Point mutations in a minibinder against flagellar FliJ

The target was FliJ from Oleispira, a helical protein of the flagellar export apparatus.

Target sequence: MSKQRVKRLGFVLKMAADKEQQDLKVWGQYQQKLEQEVGTLTQLEQYMTEYRSSLTSQHAAPIQGGQIQNTIAFIEQIKEASGHQQQQIDLVQQQAEGAKRVYLAARAKAEALRKLIEKLNLQAYALEEKQDQKMMDEFAARSARNRQL

Starting binder, 67 residues: MSRLKRFKKSKKRLEKRLATVREDYPNLSDEDIEKDKADSRFMIKGAEFFIAQAKAERKAKGGKDDD

This is the structural model for those sequences.
Amino acid sequence: MSKQRVKRLGFVLKMAADKEQQDLKVWGQYQQKLEQEVGTLTQLEQYMTEYRSSLTSQHAAPIQGGQIQNTIAFIEQIKEASGHQQQQIDLVQQQAEGAKRVYLAARAKAEALRKLIEKLNLQAYALEEKQDQKMMDEFAARSARNRQL
Amino acid sequence: MSRLKRFKKSKKRLEKRLATVREDYPNLSDEDIEKDKADSRFMIKGAEFFIAQAKAERKAKGGKDDD
Repeated sequence: MSKQRVKRLGFVLKMAADKEQQDLKVWGQYQQKLEQEVGTLTQLEQYMTEYRSSLTSQHAAPIQGGQIQNTIAFIEQIKEASGHQQQQIDLVQQQAEGAKRVYLAARAKAEALRKLIEKLNLQAYALEEKQDQKMMDEFAARSARNRQL
Repeated sequence: MSRLKRFKKSKKRLEKRLATVREDYPNLSDEDIEKDKADSRFMIKGAEFFIAQAKAERKAKGGKDDD
């Protein structure tokens, strides 16, 4: 087996492995972004719950007309933000799924190259063993012939 | 009106109320005034959070802040 062919396959494997690691990082970045966007939605839901409790509290004096309107308007603004946040979550989730597919393809390519190189190395070793045995058999036969003269 | 502008407008209105509620409602007890101020402070804090989030969201999409 040519040493130059093994060197070329090693370089191709390094490139595939580097791409696999790069694609893994991209997928991880989208997953981290998704966690952040879901956290934002959780905070919106918490604010909504607290503001609605403020409207129904029996311990407060009657909320003056302006403050009631301020609270209702703020709840509606949060509802609108929640709708936009859900759309952002859906988008980032789609981006993460795409990045996952790219990563899995890159991993499969790198793994296939590793298996190919392993197979070629085993074939080269087996051929070398066969050639070494043939040379040893020829040497032994010559040595046996030389002793009888 | 953009979501960012609406939160900014709400924050400004609540800040004014926080500064003037004692004078505007002289018949309310000290306890009722402090509750109104606390509600205003809570909504202002929420508005500041959402303003920051909306600005970060626009920057990530390559948009410009209009405010």

The site was a mostly helical face of FliJ, with a hydrophobic patch (Leu44, Tyr47, Tyr51, Phe74, Ile78) bordered by polar residues such as Gln67, Asn70, Gln77 and Glu80. Binder helix 2 covered the patch, and helix 1 ran mainly along the polar border. All structures and effects on binding here came from a prediction model, so they are plausible guesses rather than measurements.

1. The first round tried A47I in binder helix 2, where alanine rested against target Phe74. The predicted effect was positive, and A47I entered the parent sequence, the best design so far. Ile47 kept the same partner, while binder Phe42 gained contact with that ring and binder Phe7 lost it. The larger hydrophobic side chain probably filled the space better.

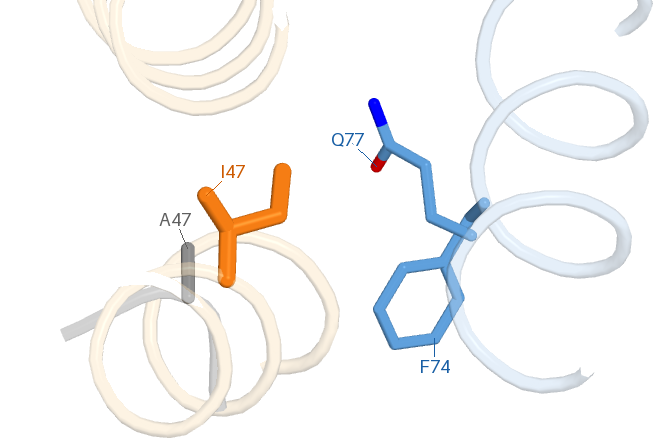
A47I beside target Phe74 and Gln77, with the old side chain gray, the new one orange and target residues blue. Each close-up shows one of several predicted models, with close polar atoms joined by dashes; the text goes by what most predictions agree on, which may be fewer bonds.

2. R6K/F50W changed binder Arg6, which formed a salt bridge with target Glu80, and Phe50, which sat among target Leu44, Phe74, Gln77, Ile78 and Ala81. The calculation strongly disfavored the pair. The binder could not be placed reliably. Tryptophan may have been too large for the pocket, though neither mutation was tested alone.

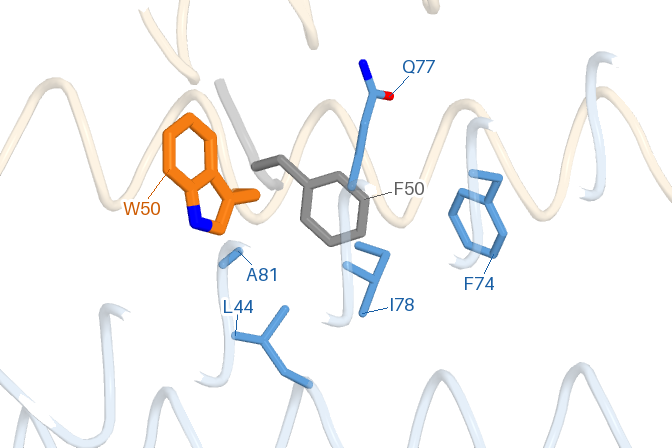
F50W among target Leu44, Phe74, Gln77, Ile78 and Ala81.

3. R17W replaced a helix 1 arginine that lay against target Gln67 and hydrogen-bonded to it. This was predicted to be neutral and was not kept. Trp17 covered target Gly66 and Gln67, so added packing perhaps just offset the lost hydrogen bonding.

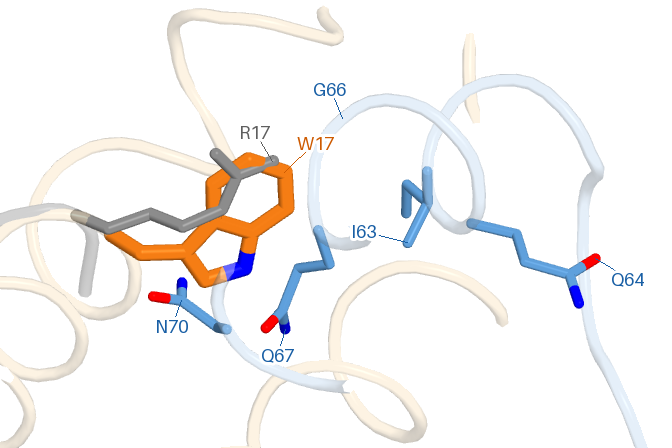
R17W near target Gly66, Gln67 and Asn70.

4. D39A/F50W combined a change at binder Asp39, which only grazed target Ser54 and Gln67, with tryptophan at the Phe50 position beside target Ile78. By the model, this variant was far less likely to bind, and it had no dependable pose. Sharing F50W with round 2 made the tryptophan the main suspect.

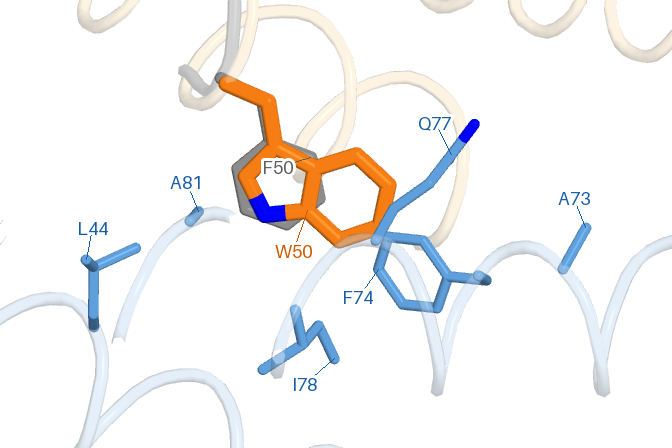
F50W overlaid on the parent pose, near target Leu44, Phe74 and Ile78.

5. R3K/D36I altered binder Arg3, which leaned on target Glu80 and His84, and Asp36, which made a backbone hydrogen bond with target Gln67. The predicted effect was strongly negative. The binder adopted a different pose, with Lys3 brushing target Glu50 and Ile36 brushing target Gln88. Contacts at both ends of the site had possibly helped set its orientation.

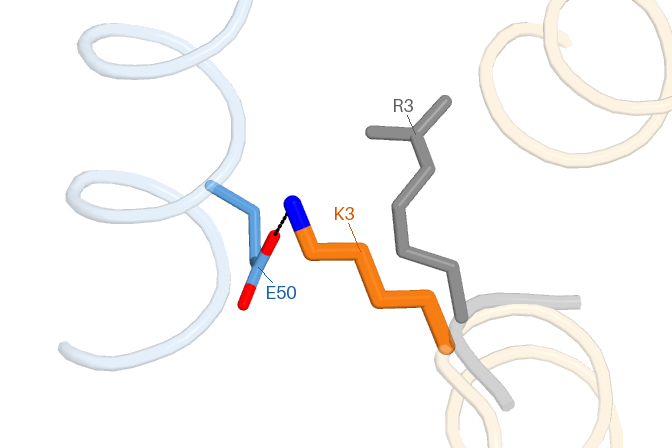
R3K near target Glu50, with the parent binder overlaid on the variant's pose.

6. F50Y added a hydroxyl to the helix 2 ring seated between target Leu44, Phe74 and Ile78. It was predicted to impair binding severely. Of the former partners, Tyr50 retained only target Ala81. The likely problem was the cost of burying a polar group in a hydrophobic pocket.

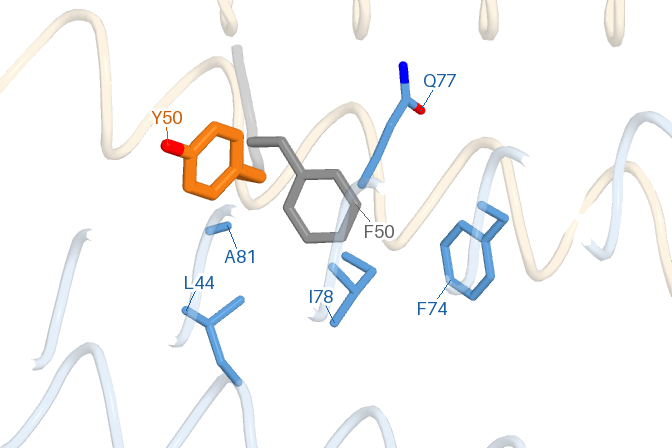
F50Y with target Leu44, Phe74, Gln77, Ile78 and Ala81.

7. D36G/Q53E changed both ends of the helix 2 interface: binder Asp36, by target Gln67, and binder Gln53, which hydrogen-bonded to target Gln85 and the Ala81 backbone. The pair was predicted to be highly deleterious, and no clear binding mode emerged. Glycine can loosen a helix, and glutamate cannot donate a hydrogen bond to a backbone carbonyl, so either could have contributed.

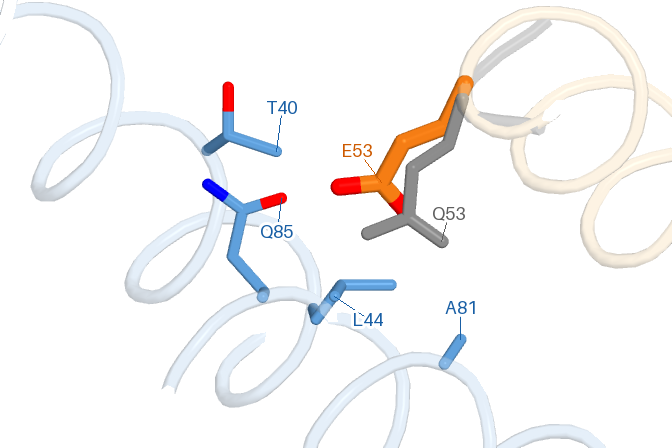
Q53E overlaid on the parent pose, near target Ala81 and Gln85.

8. Q53R put arginine in place of the same glutamine, next to target Ala81 and Gln85. Predicted binding was essentially unchanged, and the parent sequence stayed. Arg53 kept the bond to target Gln85, touched Thr40 and formed a salt bridge with Glu37. These gains may only have balanced the lost backbone bond.

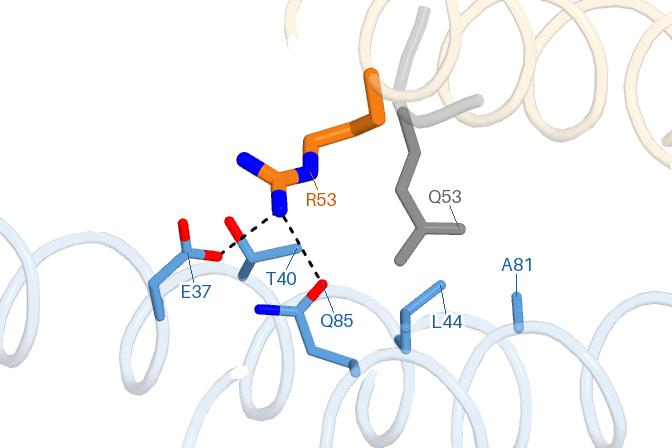
Q53R with target Glu37, Thr40, Ala81 and Gln85.

9. R3H/M43Q replaced binder Arg3, beside target Glu80 and His84, and binder Met43, which lay on target Asn70 and Phe74. The calculation heavily disfavored this variant and gave no trustworthy pose. A polar amide was plausibly a poor neighbor for target Phe74, but the histidine could also have mattered.

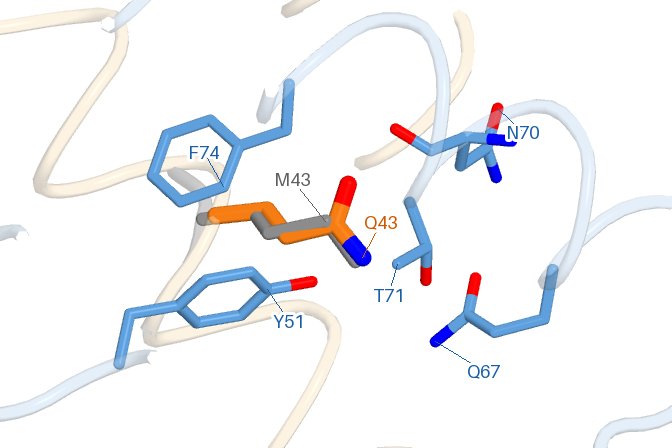
M43Q overlaid on the parent pose, near target Tyr51, Asn70 and Phe74.

10. F7Y added a hydroxyl to a helix 1 ring that contacted target Gln77. The mutation was predicted to be beneficial and was carried forward. Tyr7 preserved that contact and hydrogen-bonded to target Glu80. This was the same chemical change as in round 6, but here the hydroxyl found a polar partner, which probably explained the difference.

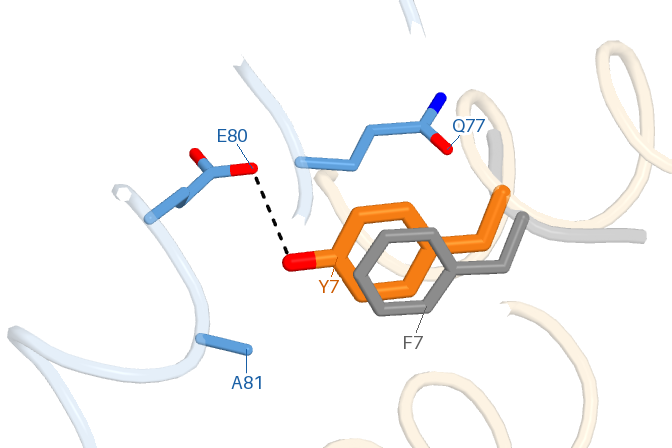
F7Y beside target Gln77, Glu80 and Ala81.

11. I47D put a carboxylate where the binder's isoleucine met target Phe74. The model made binding far less likely and could not settle on a pose. Together with round 1, this suggested that the position rewarded hydrophobic bulk and could not accommodate a buried charge.

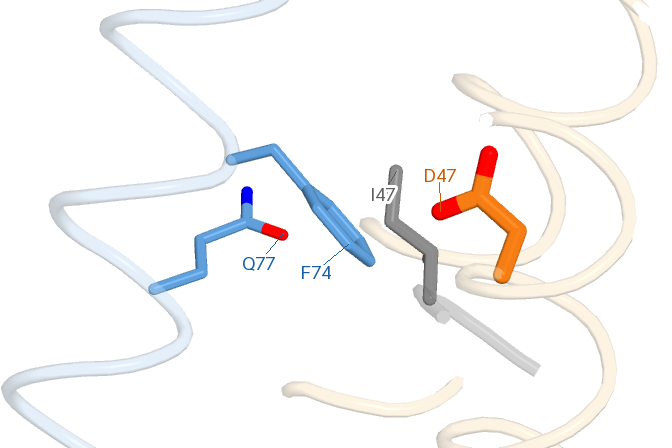
I47D beside target Phe74 and Gln77.

12. R17W/G46A changed binder Arg17, by then lying on target Gly66 and Gln67 and bonded to the Ile63 backbone, and binder Gly46, which scarcely reached target Tyr47 and Phe74. The pair was predicted to improve binding, and both joined the parent sequence. Trp17 lay on target Gly66 and Gln67, and Ala46 packed against both aromatic rings. Since R17W had been neutral in an earlier parent, alanine seemed the likelier contributor, perhaps by filling a gap and steadying helix 2, but it was never tried alone.

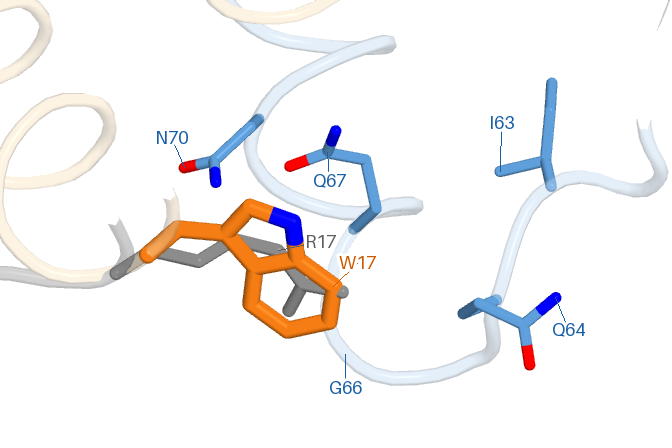
R17W with target Ile63, Gly66 and Gln67.

13. L14T/E57T shortened binder Leu14, which touched target Asn70, and binder Glu57, which contacted and hydrogen-bonded to target His84. The predicted effect was negligible, and neither was retained. Both threonines made only glancing contact, and binder Arg3 lost its hydrogen bond to target His84. These border contacts apparently mattered little.

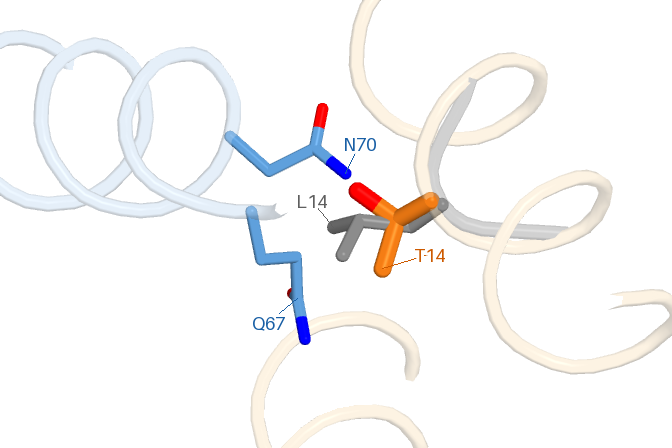
L14T near target Gln67 and Asn70.

14. S40Y replaced a small helix 2 residue that hydrogen-bonded to target Gln67. It was predicted to be very deleterious. With no reliable pose, contacts could not explain the result, though a ring may simply not have fitted.

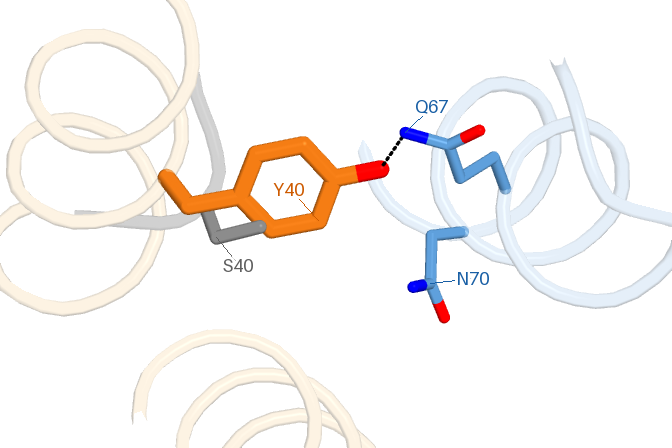
S40Y near target Gln67 and Asn70.

15. A46S added a hydroxyl to the binder methyl facing target Tyr47 and Phe74. The predicted effect was negative. Ser46 still touched both rings, and new hydrogen bonds appeared elsewhere, so the contacts did not account for the decline. Stripping water from the hydroxyl was a possible cost.

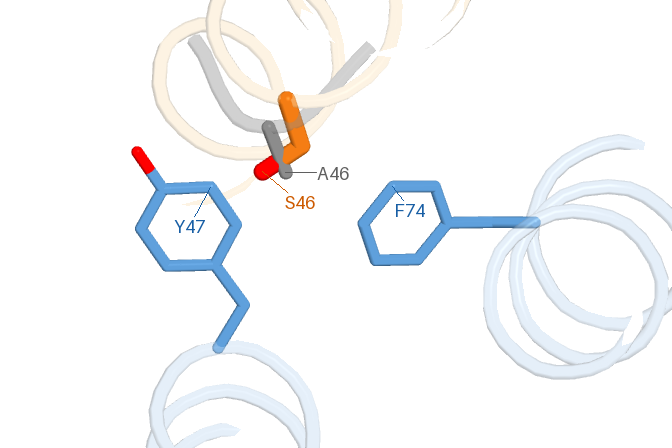
A46S against target Tyr47 and Phe74.

16. A46K placed a long, charged side chain at that same spot against target Tyr47 and Phe74. This was strongly disfavored by the calculation, which produced no credible pose. Both size and charge probably conflicted with a tight, nonpolar space.

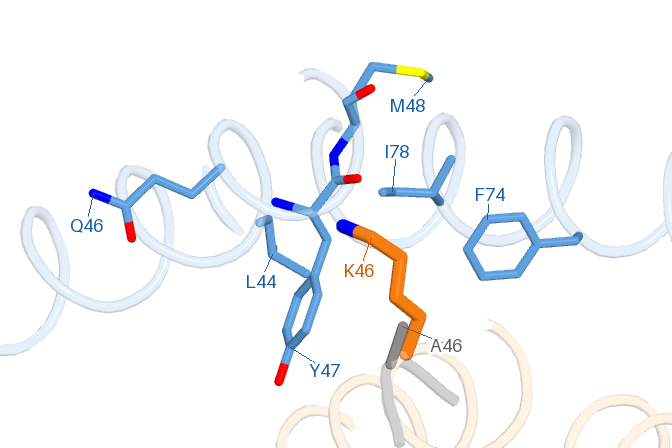
A46K overlaid on the parent pose, near target Tyr47, Phe74 and Ile78.

The best design overall came from round 12 and carried F7Y/R17W/G46A/A47I. By the model, it was far more likely to bind than the starting binder, and its interface was predicted with confidence.

Final binder: MSRLKRYKKSKKRLEKWLATVREDYPNLSDEDIEKDKADSRFMIKAIEFFIAQAKAERKAKGGKDDD

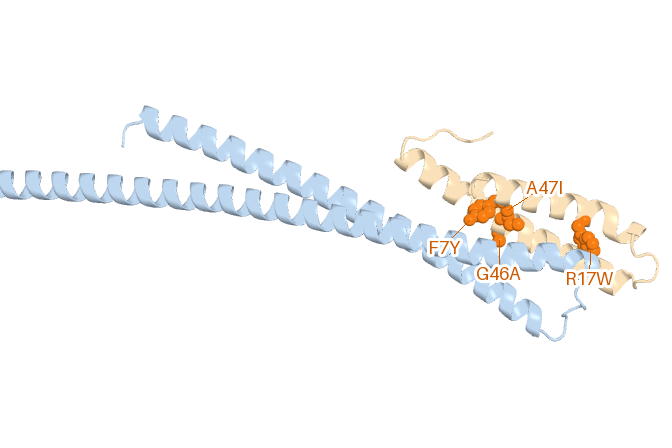
The final complex, with FliJ pale blue, the binder pale orange and the mutated side chains as orange spheres.

The predictions favored a closely fitted hydrophobic face on binder helix 2, with Phe42, Met43, Ala46, Ile47, Phe49 and Phe50 covering the patch around target Tyr47 and Phe74. Among the residues tried, binder position 46 did best with a small nonpolar side chain, 47 with a larger aliphatic one, and 50 with phenylalanine. Binder Phe42 and Phe49 were never varied, so their roles rested on contacts alone.

Around that core, the favored design paired polar groups: binder Tyr7 and Arg6 with target Glu80, binder Asp36 and Ser40 with target Gln67, and binder Gln53 with target Gln85. Binder positions 14, 17 and 57 tolerated change, and 53 accepted arginine. The predictions argued against hydroxyls or charges in the core, a bulky ring at binder position 40 and, probably, tryptophan at 50.